# An antibody Fv against a beta/gamma crystallin domain protein

The target was a beta/gamma crystallin 'Greek key' domain-containing protein from Physalacriaceae.

Target sequence: MYFSTKSVAAFILSTLAFAYAAPAGVYFCVDPSFQGSCAYVTAEAGTCISFAAGDSWNKAISSILPDVSTVCTFYSAVNCTGTTFQVTKEYATLVGTGFNEQASSFACS

Starting Fv: VH: EVQLQQSGPELVKPGASVKISCKTSGYDFTGYAIYWVKQSLGKSLEWIGGNYPEIGRTTYKQFFKGKATLTVDKSSSTAYMELRSLTSEDSAVYYCAREYDGDTVYFAFWGQGTSVTVSS VL: DIVMTQSQKFMSTSVGDRVSVTCKSSQNVGNYLAWYQQKPGQSPKALIYSASNRASGVPDHFTGSGSGTDFTLTISNVQSADLAEYFCQQLYRNPLTFGGGTKLEIK

Structure prediction before any mutation:
């Protein structure tokens, strides 16, 4: 998700008074059992978050915990493309899922 | 009862290819990963890679990329491993194994093994 | 790749003995460690998962211990049926590597 905030921010302020998507959050780490470097990310539901090829998070995630009642789809390529892995619960390891250290983007709802 | 039944022994010439089958029964085939393991005579076990039928992915140990091709046939609940360009280094017993489940990872169920002998 | 080292290739024992098979990983694998038993002419059989939990149907005299880099499979009161080769495996990160094996023999 890449866009200019300068011209869009002024236009968006006039519309934010009436609608916004609820935030959806997910916690993830580079090692199993939520070890190593970790991040917690929130965004409007349905927002695609991508890791660029040079980002240390790209193809690095080994454990995932979505917020309660939150469903996250992780993707093997940027911009929420490629093969998918749907996360509806805690995964202390992704080794058995085929998605260990494979995610390049995700979206939650 | 979970069962993994592998195809029979193979005696092949150098340069040929072989395709080993692992027919599964007693569970929902798509719900579990299938792993492949090489055991050369008198040597340790070596992980080759895995099939993940639910999401349509395969993973490989780097050394086996280009040597092994892992596929599945969901309609027959069968996993396959094809080994190409065979040499004497490929002579081994090959196992398929199923994970316990996605939360508790270990190789809980094993096929009986398939002996591959590469001879001139 | 994570290297799993079983420093003893062979161990000699007698029925009734207590033996410890060791396994060392080249990096921290937490408790993502399994032990397998392979009797002659048979497929491997899972004994221990998550470093210390016995797989279904595994007798109580098999005990797994350790975490991080140093792991031990302990066989209390060895029986003739326990004469086999034992392998550790890390399940922390691909490739899912095995130790070199330890063959348990009677002198």
């Amino acid at each position: 998700m890449y866009f200019s905030t300068k011209s869009v921010a002024a236009f968006i302020l006039s519309t934010l008074a009436f609608a916004y998507a609820a935030p959806a959050g997910v916690y993830f780490c580079v090692d199993p059992s939520f070890q190593g470097s970790c991040a917690y990310v929130t965004a409007e539901a349905g927002t695609c978050i991508s890791f660029a090829a040079g980002d240390s998070w790209n193809k690095a995630i080994s454990s995932i915990l979505p917020d309660v009642s939150t469903v996250c789809t992780f993707y093997s390529a940027v911009n929420c493309t490629g093969t998918t892995f749907q996360v509806t619960k805690e995964y202390a390891t992704l080794v058995g899922t085929g998605f260990n250290e494979q995610a390049s983007s995700f979206a939650c709802s | 009862e979970v069962q993994l039944q592998q195809s029979g022994p193979e005696l092949v010439k150098p340069g040929a290819s072989v395709k080993i089958s692992c027919k599964t029964s007693g569970y929902d085939f798509t719900g579990y990963a299938i792993y492949w393991v090489k055991q050369s005579l008198g040597k340790s076990l070596e992980w080759i890679g895995g099939n993940y039928p639910e999401i349509g992915r395969t993973t490989y140990k780097q050394f086996f990329k280009g040597k092994a091709t892992l596929t599945v046939d969901k309609s027959s609940s069968t996993a396959y491993m094809e080994l190409r360009s065979l040499t004497s280094e490929d002579s081994a017993v090959y196992y398929c194994a199923r994970e316990y489940d996605g939360d508790t990872v270990y190789f809980a169920f094993w096929g009986q093994g398939t002996s591959v002998t590469v001879s001139s | 790749d994570i290297v799993m080292t079983q420093s003893q290739k062979f161990m000699s024992t007698s029925v009734g003995d207590r033996v410890s098979v060791t396994c060392k990983s080249s990096q921290n694998v937490g408790n993502y460690l399994a032990w397998y038993q392979q009797k002659p002419g048979q497929s491997p059989k899972a004994l221990i998962y998550s470093a210390s939990n016995r797989a279904s149907g595994v007798p109580d005299h098999f005990t797994g211990s350790g975490s991080g880099t140093d792991f031990t499979l302990t066989i209390s009161n060895v029986q003739s049926a326990d004469l086999a080769e034992y392998f550790c495996q890390q399940l922390y990160r691909n490739p899912l590597t095995f130790g070199g094996g330890t063959k348990l023999e009677i002198k």

The site centred on the target's helical Val95, Gly96 and Thr97, followed by Gly98 and Phe99. Nearby loops supplied Pro32, Ser33 and the charged Asp31, Lys89 and Glu101. Residues are numbered sequentially along each chain, and the antibody's are marked VH or VL.

All structures and binding outcomes described here were computed, not measured. Each mutant was built on and compared with the best design so far, called the reference.

## Around the target's short helix

The first mutant combined VH Ala33 to Asn with VH Tyr52 to His. The alanine had grazed target Gly96, while the tyrosine lay against Gly96, Thr97 and Gly98. Predicted affinity fell sharply, and no reliable complex emerged. Glycines expose backbone that a broad ring can cover, so the smaller histidine may have fitted poorly, but either swap could have been responsible.

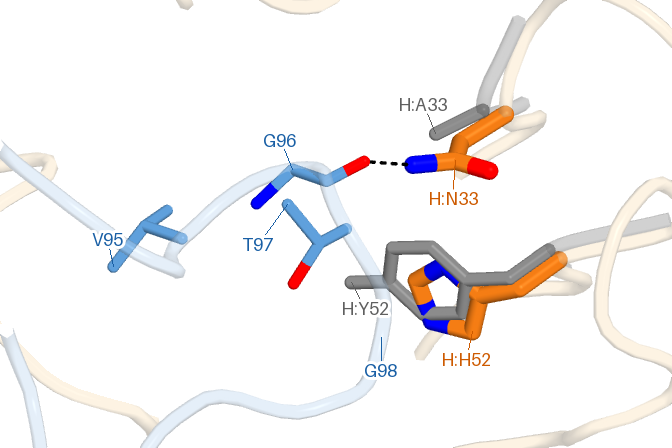
VH Tyr52 to His and Ala33 to Asn near target Val95 to Gly98, with old side chains gray, new ones orange and target residues blue. These views use one predicted model apiece and draw its polar contacts as dashes; the text counts only contacts that most of the models share.

VH Ala33 to Ile changed only the small residue beside target Gly96. Again the fall in predicted affinity was large, and the binding mode was uncertain. Both replacements for alanine were bulkier, suggesting little spare room here.

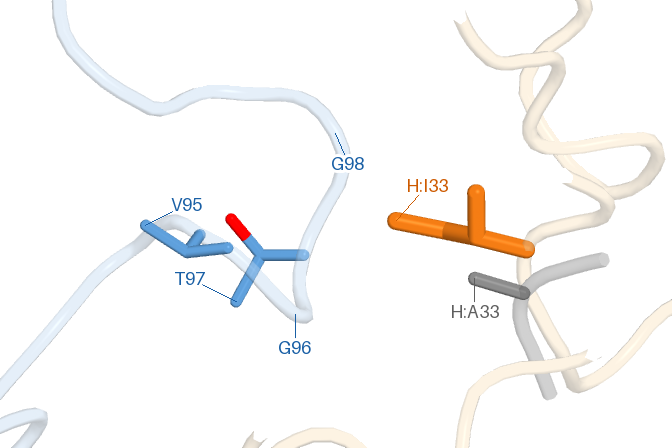
VH Ala33 to Ile beside target Val95 to Gly98.

VH Tyr35 to Phe removed the hydroxyl from a ring at the fringe of target Val95 and Gly96. Predicted affinity hardly moved, and the reference stayed. Phenylalanine still brushed Val95, while VH Thr59 reached target Gln102 and VL Asn94 hydrogen-bonded to target Asn100 and Glu101. The hydroxyl appeared dispensable.

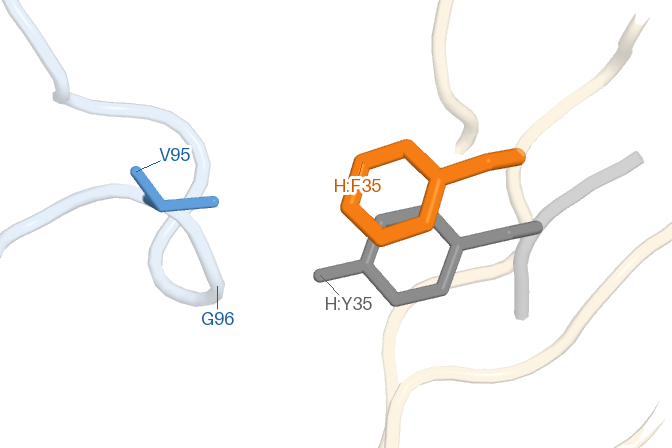
VH Tyr35 to Phe near target Val95 and Gly96.

In CDR-H3, VH Glu99 to Gln replaced an acid that only skimmed target Gly96. Predicted affinity rose, and this mutant became the reference. The glutamine packed against Gly96 and hydrogen-bonded to its backbone. VH Val105 also reached Gly96, although VH Ile55 lost target Phe99. An amide can donate a hydrogen bond, as a carboxylate cannot, and costs less to bury, which probably explained the gain.

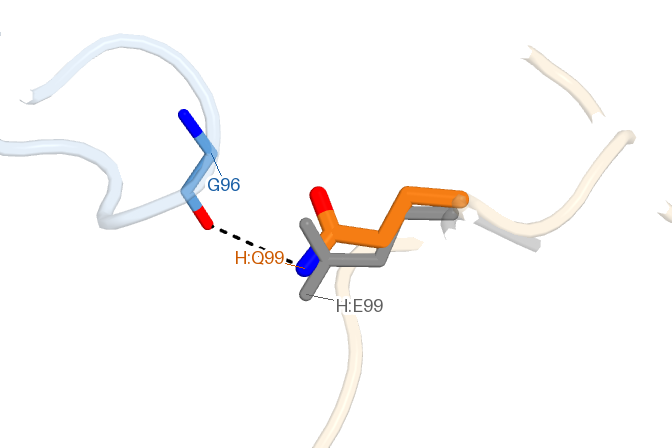
VH Glu99 to Gln beside target Gly96.

VL Leu91 to Met altered a CDR-L3 residue in marginal contact with target Val95. This swap lowered predicted affinity. Methionine came no closer to Val95, and VH Val105 lost Gly96, though VH Ile55 regained target Phe99 and VL Asn94 bonded to target Glu101. These mixed changes offered no clear explanation.

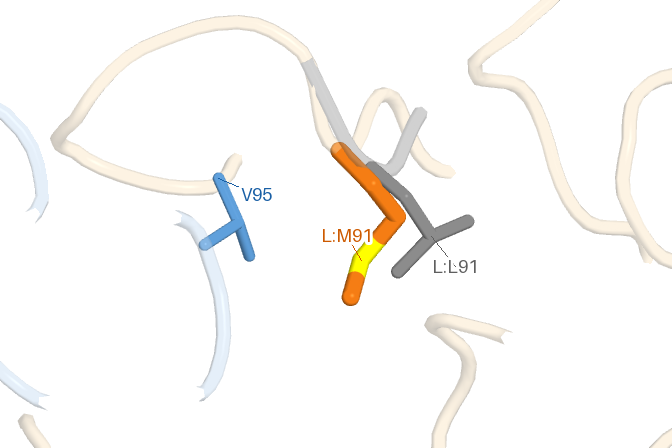
VL Leu91 to Met near target Val95.

## CDR-L1 and the first two VH loops

The next mutant paired VH Tyr35 to Leu with VL Tyr32 to Leu. The VH ring only brushed target Val95 and Gly96, whereas the VL ring packed on target Pro32 and Thr93 and hydrogen-bonded to Ser33. Predicted affinity dropped steeply, with no dependable pose. Leucine offers neither a flat face for proline nor a hydroxyl for serine, but the VH swap may also have contributed.

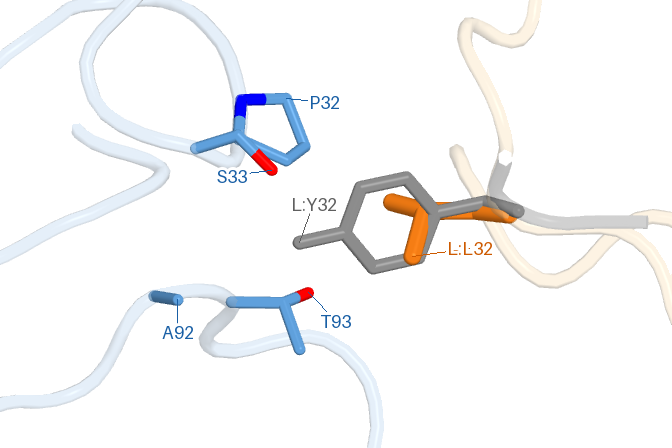
VL Tyr32 to Leu near target Pro32, Ser33, Ala92 and Thr93.

VH Ile55 to Trp, at a contact with target Gly98, was combined with VL Tyr32 to Lys, at the ring covering target Pro32 and Thr93. A large fall in predicted affinity followed. Lysine kept the bond to Ser33 but lost the packing, and tryptophan settled on target Phe85 and Thr97. Nearby VH Arg57 lost its hydrogen bonds to target Thr83, Gln102 and the Gly98 backbone, instead packing on Gly98 and bonding to the Thr97 backbone. The bulky indole may have displaced it, although the two swaps were not separated.

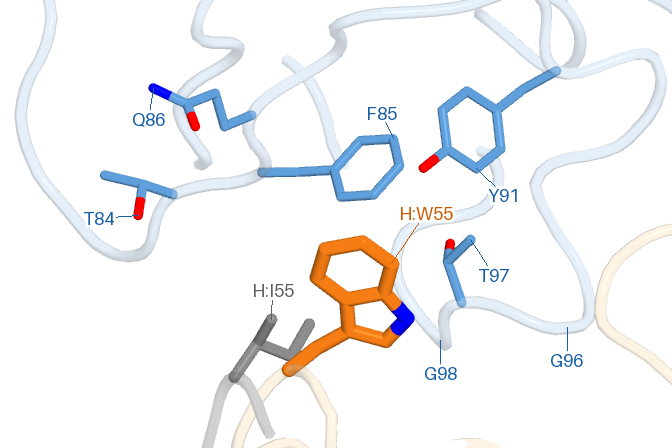
VH Ile55 to Trp with target Thr84, Phe85, Gln86, Tyr91 and Gly96 to Gly98.

## The third loops and their surroundings

VH Asp103 to Thr replaced the salt-bridge partner of target Lys89. Predicted affinity fell a long way, and the Fv could not be placed with confidence. A neutral hydroxyl cannot balance lysine's charge, so the ion pair was probably an important anchor.

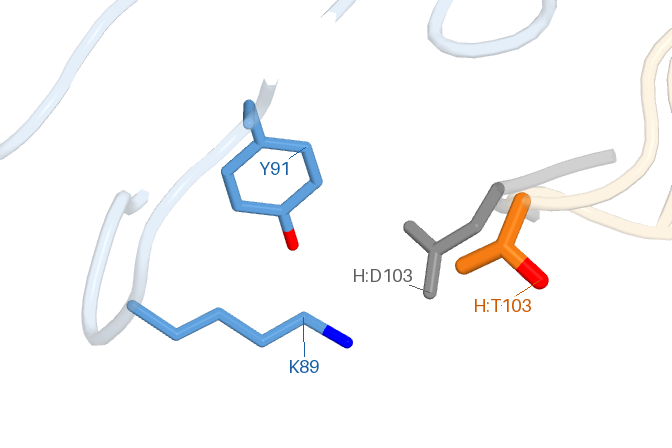
VH Asp103 to Thr near target Lys89 and Tyr91.

In CDR-L3, VL Tyr92 to Phe accompanied VL Leu96 to Ile. The tyrosine had rested on target Asp31 and Pro32, and the leucine on target Val95. The pair cut predicted affinity severely and left the pose unresolved. Both swaps were conservative, but a missing hydroxyl or a shifted branch point can spoil a close fit. Which mattered was unclear.

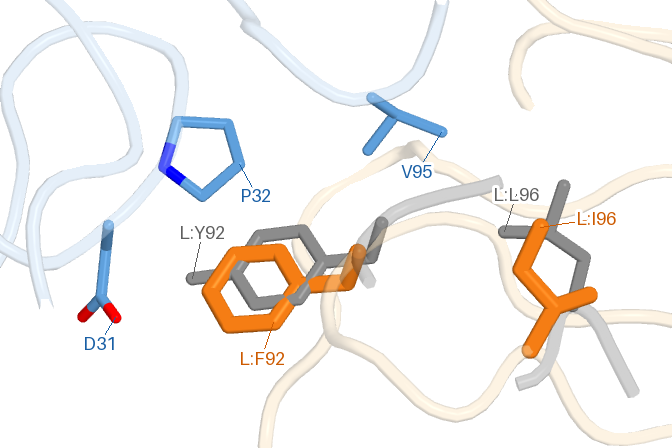
VL Tyr92 to Phe and Leu96 to Ile near target Asp31, Pro32 and Val95.

VH Asp103 to Thr, at the bridge to target Lys89, was then joined by VH Val105 to Gly, at a contact with target Val95 and Gly96. Predicted affinity ended far below the reference, without a credible complex. Glycine removed a nonpolar side chain, but the threonine alone had already caused a large fall, so the valine's contribution could not be judged.

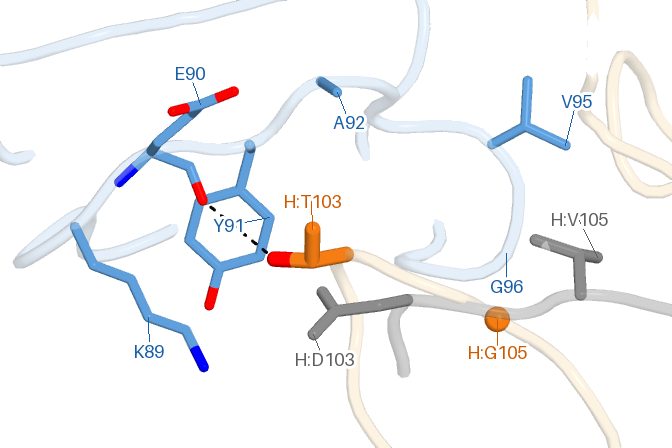
VH Asp103 to Thr and Val105 to Gly near target Lys89 to Ala92, Val95 and Gly96.

VH Gln99 to Tyr exchanged the amide bonded to the target Gly96 backbone for an aromatic ring. Predicted affinity fell heavily, and no settled pose was found. Of the three residues tried here, glutamine seemed the best match, being neutral unlike glutamate and slimmer than tyrosine.

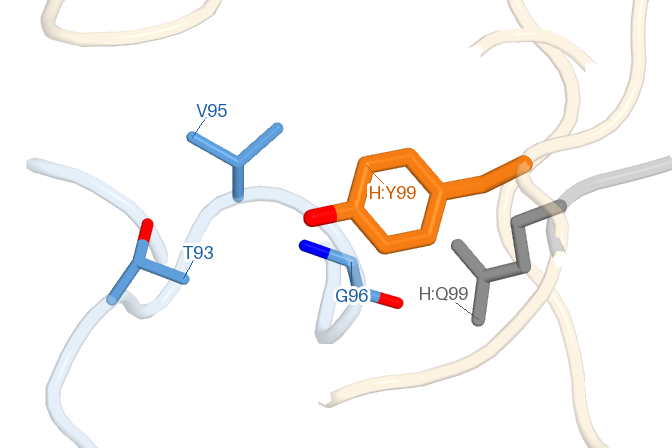
VH Gln99 to Tyr near target Thr93, Val95 and Gly96.

VL Tyr32 to Asn was paired with VL Arg93 to Tyr. The ring had contacted target Pro32, Ser33 and Thr93, and the arginine had bridged target Asp31 and Glu101. The result was a large fall in predicted affinity and an uncertain placement. Losing either the ring or the positive charge between two acids could have accounted for it.

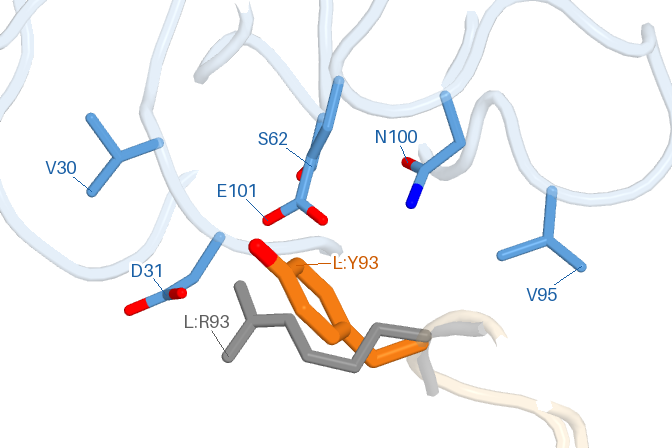
VL Arg93 to Tyr, overlaid on the reference pose, near target Asp31, Val95, Asn100 and Glu101.

Another mutant combined VH Asp103 to Tyr, opposite target Lys89, with VL Leu96 to Ile, against target Val95. Predicted affinity was much lower, and no trustworthy complex was obtained. This fitted a need for the acid at VH 103, although isoleucine, never tested alone, remained a possible cause.

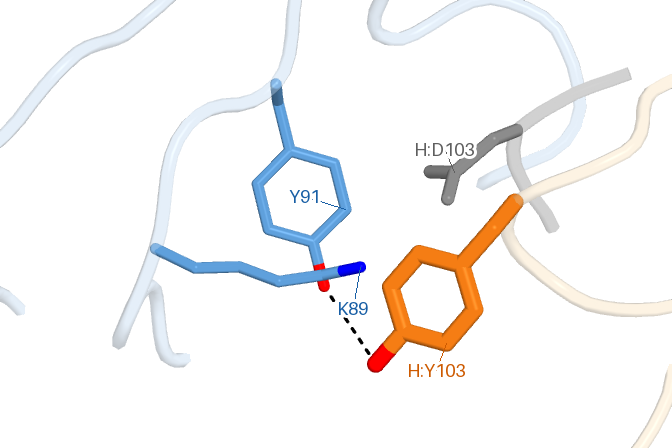
VH Asp103 to Tyr near target Lys89 and Tyr91.

## CDR-H3 and the neighbouring VH 35

VH Gly102 to Asp was made together with VH Phe107 to Met. The glycine had grazed target Gly96, and the phenylalanine had no lasting target contact. Predicted affinity rose, making this the new reference. The aspartate formed a second salt bridge to target Lys89 and a hydrogen bond to target Tyr91, while VL Tyr92 lost target Asp31. The methionine made no steady contact. The added acid was a plausible cause, but an indirect effect of methionine on the loop could not be excluded.

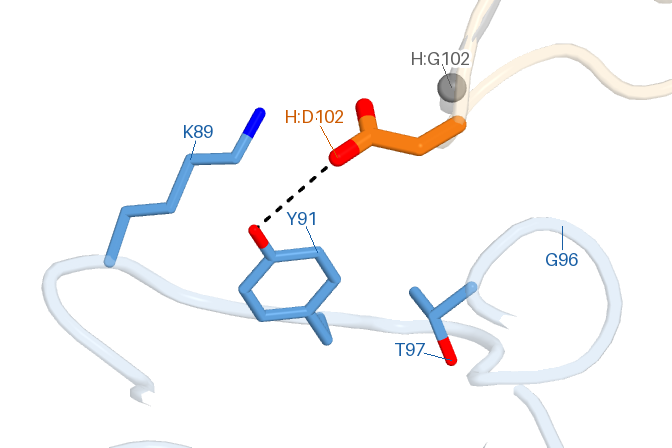
VH Gly102 to Asp near target Lys89, Tyr91, Gly96 and Thr97.

VH Tyr35 to His put a smaller, polar ring at the edge of target Val95 and Gly96. Predicted affinity went up, and the swap was carried forward. Histidine had no steady target contact, but VH Tyr52 gained a hydrogen bond to the Val95 backbone and VH Gln99 packed on Gly96. VH Asp102 lost its salt bridge, and VH Val105 lost Gly96. The benefit was probably indirect, with the compact ring letting its neighbours settle against the helix.

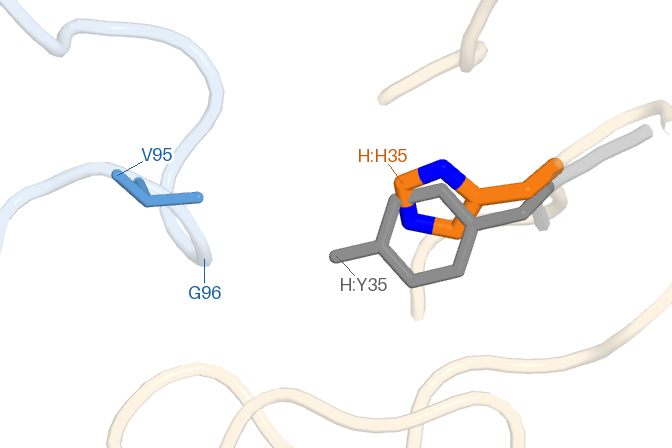
VH Tyr35 to His near target Val95 and Gly96.

VH Asp102 to Pro replaced a residue that now lay against target Thr97. Predicted affinity was essentially unchanged, so aspartate was retained. Proline only brushed Gly96 and Thr97. In this background the second acid appeared unnecessary.

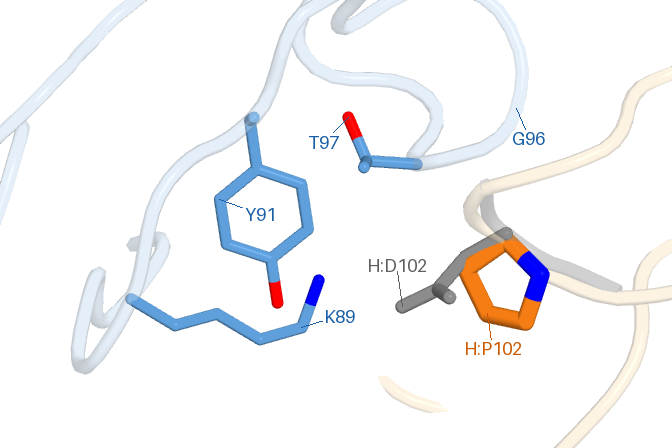
VH Asp102 to Pro near target Lys89, Tyr91, Gly96 and Thr97.

## The assembled interface

The best design carried four VH swaps: Tyr35 to His, Glu99 to Gln, Gly102 to Asp and Phe107 to Met. Its predicted affinity was far above that of the starting Fv, and its interface was modelled with confidence.

Final Fv: VH: EVQLQQSGPELVKPGASVKISCKTSGYDFTGYAIHWVKQSLGKSLEWIGGNYPEIGRTTYKQFFKGKATLTVDKSSSTAYMELRSLTSEDSAVYYCARQYDDDTVYMAFWGQGTSVTVSS VL: DIVMTQSQKFMSTSVGDRVSVTCKSSQNVGNYLAWYQQKPGQSPKALIYSASNRASGVPDHFTGSGSGTDFTLTISNVQSADLAEYFCQQLYRNPLTFGGGTKLEIK

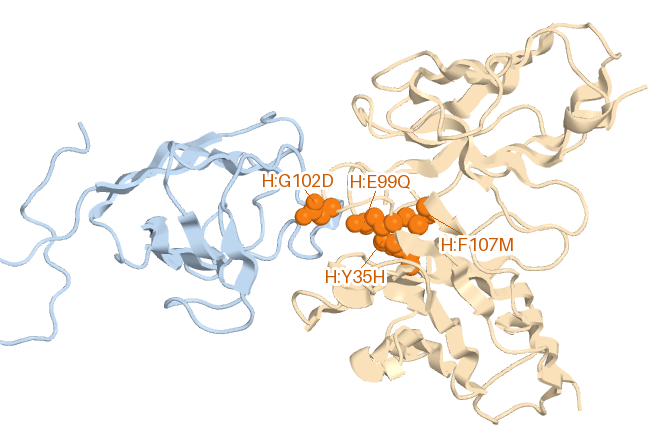
The final complex, with the target pale blue, the Fv pale orange and side chains that differ from the start as orange spheres.

The predictions favoured a close fit around the target's helix, with a small residue at VH 33, a neutral amide at VH 99 and histidine at VH 35. VH Tyr52 covered target Gly96 to Gly98, VH Ile55 met Gly98, and VH Val105 and VL Leu96 made nonpolar contact with Val95.

Around this centre, the favoured designs matched target Lys89 with an acid at VH 103, and target Asp31 and Glu101 with VL Arg93. They kept VH Arg57 bonded to target Thr83, Gly98 and Gln102, and VL Tyr32 and Tyr92 against target Pro32. The evidence for these residues, apart from VH Asp103, came from contacts or paired swaps. VH 102 tolerated either aspartate or proline.

The clearest changes to avoid, as modelled, were added bulk at VH 33 or VH 99, loss of the charge at VH 103 and, less severely, methionine at VL 91.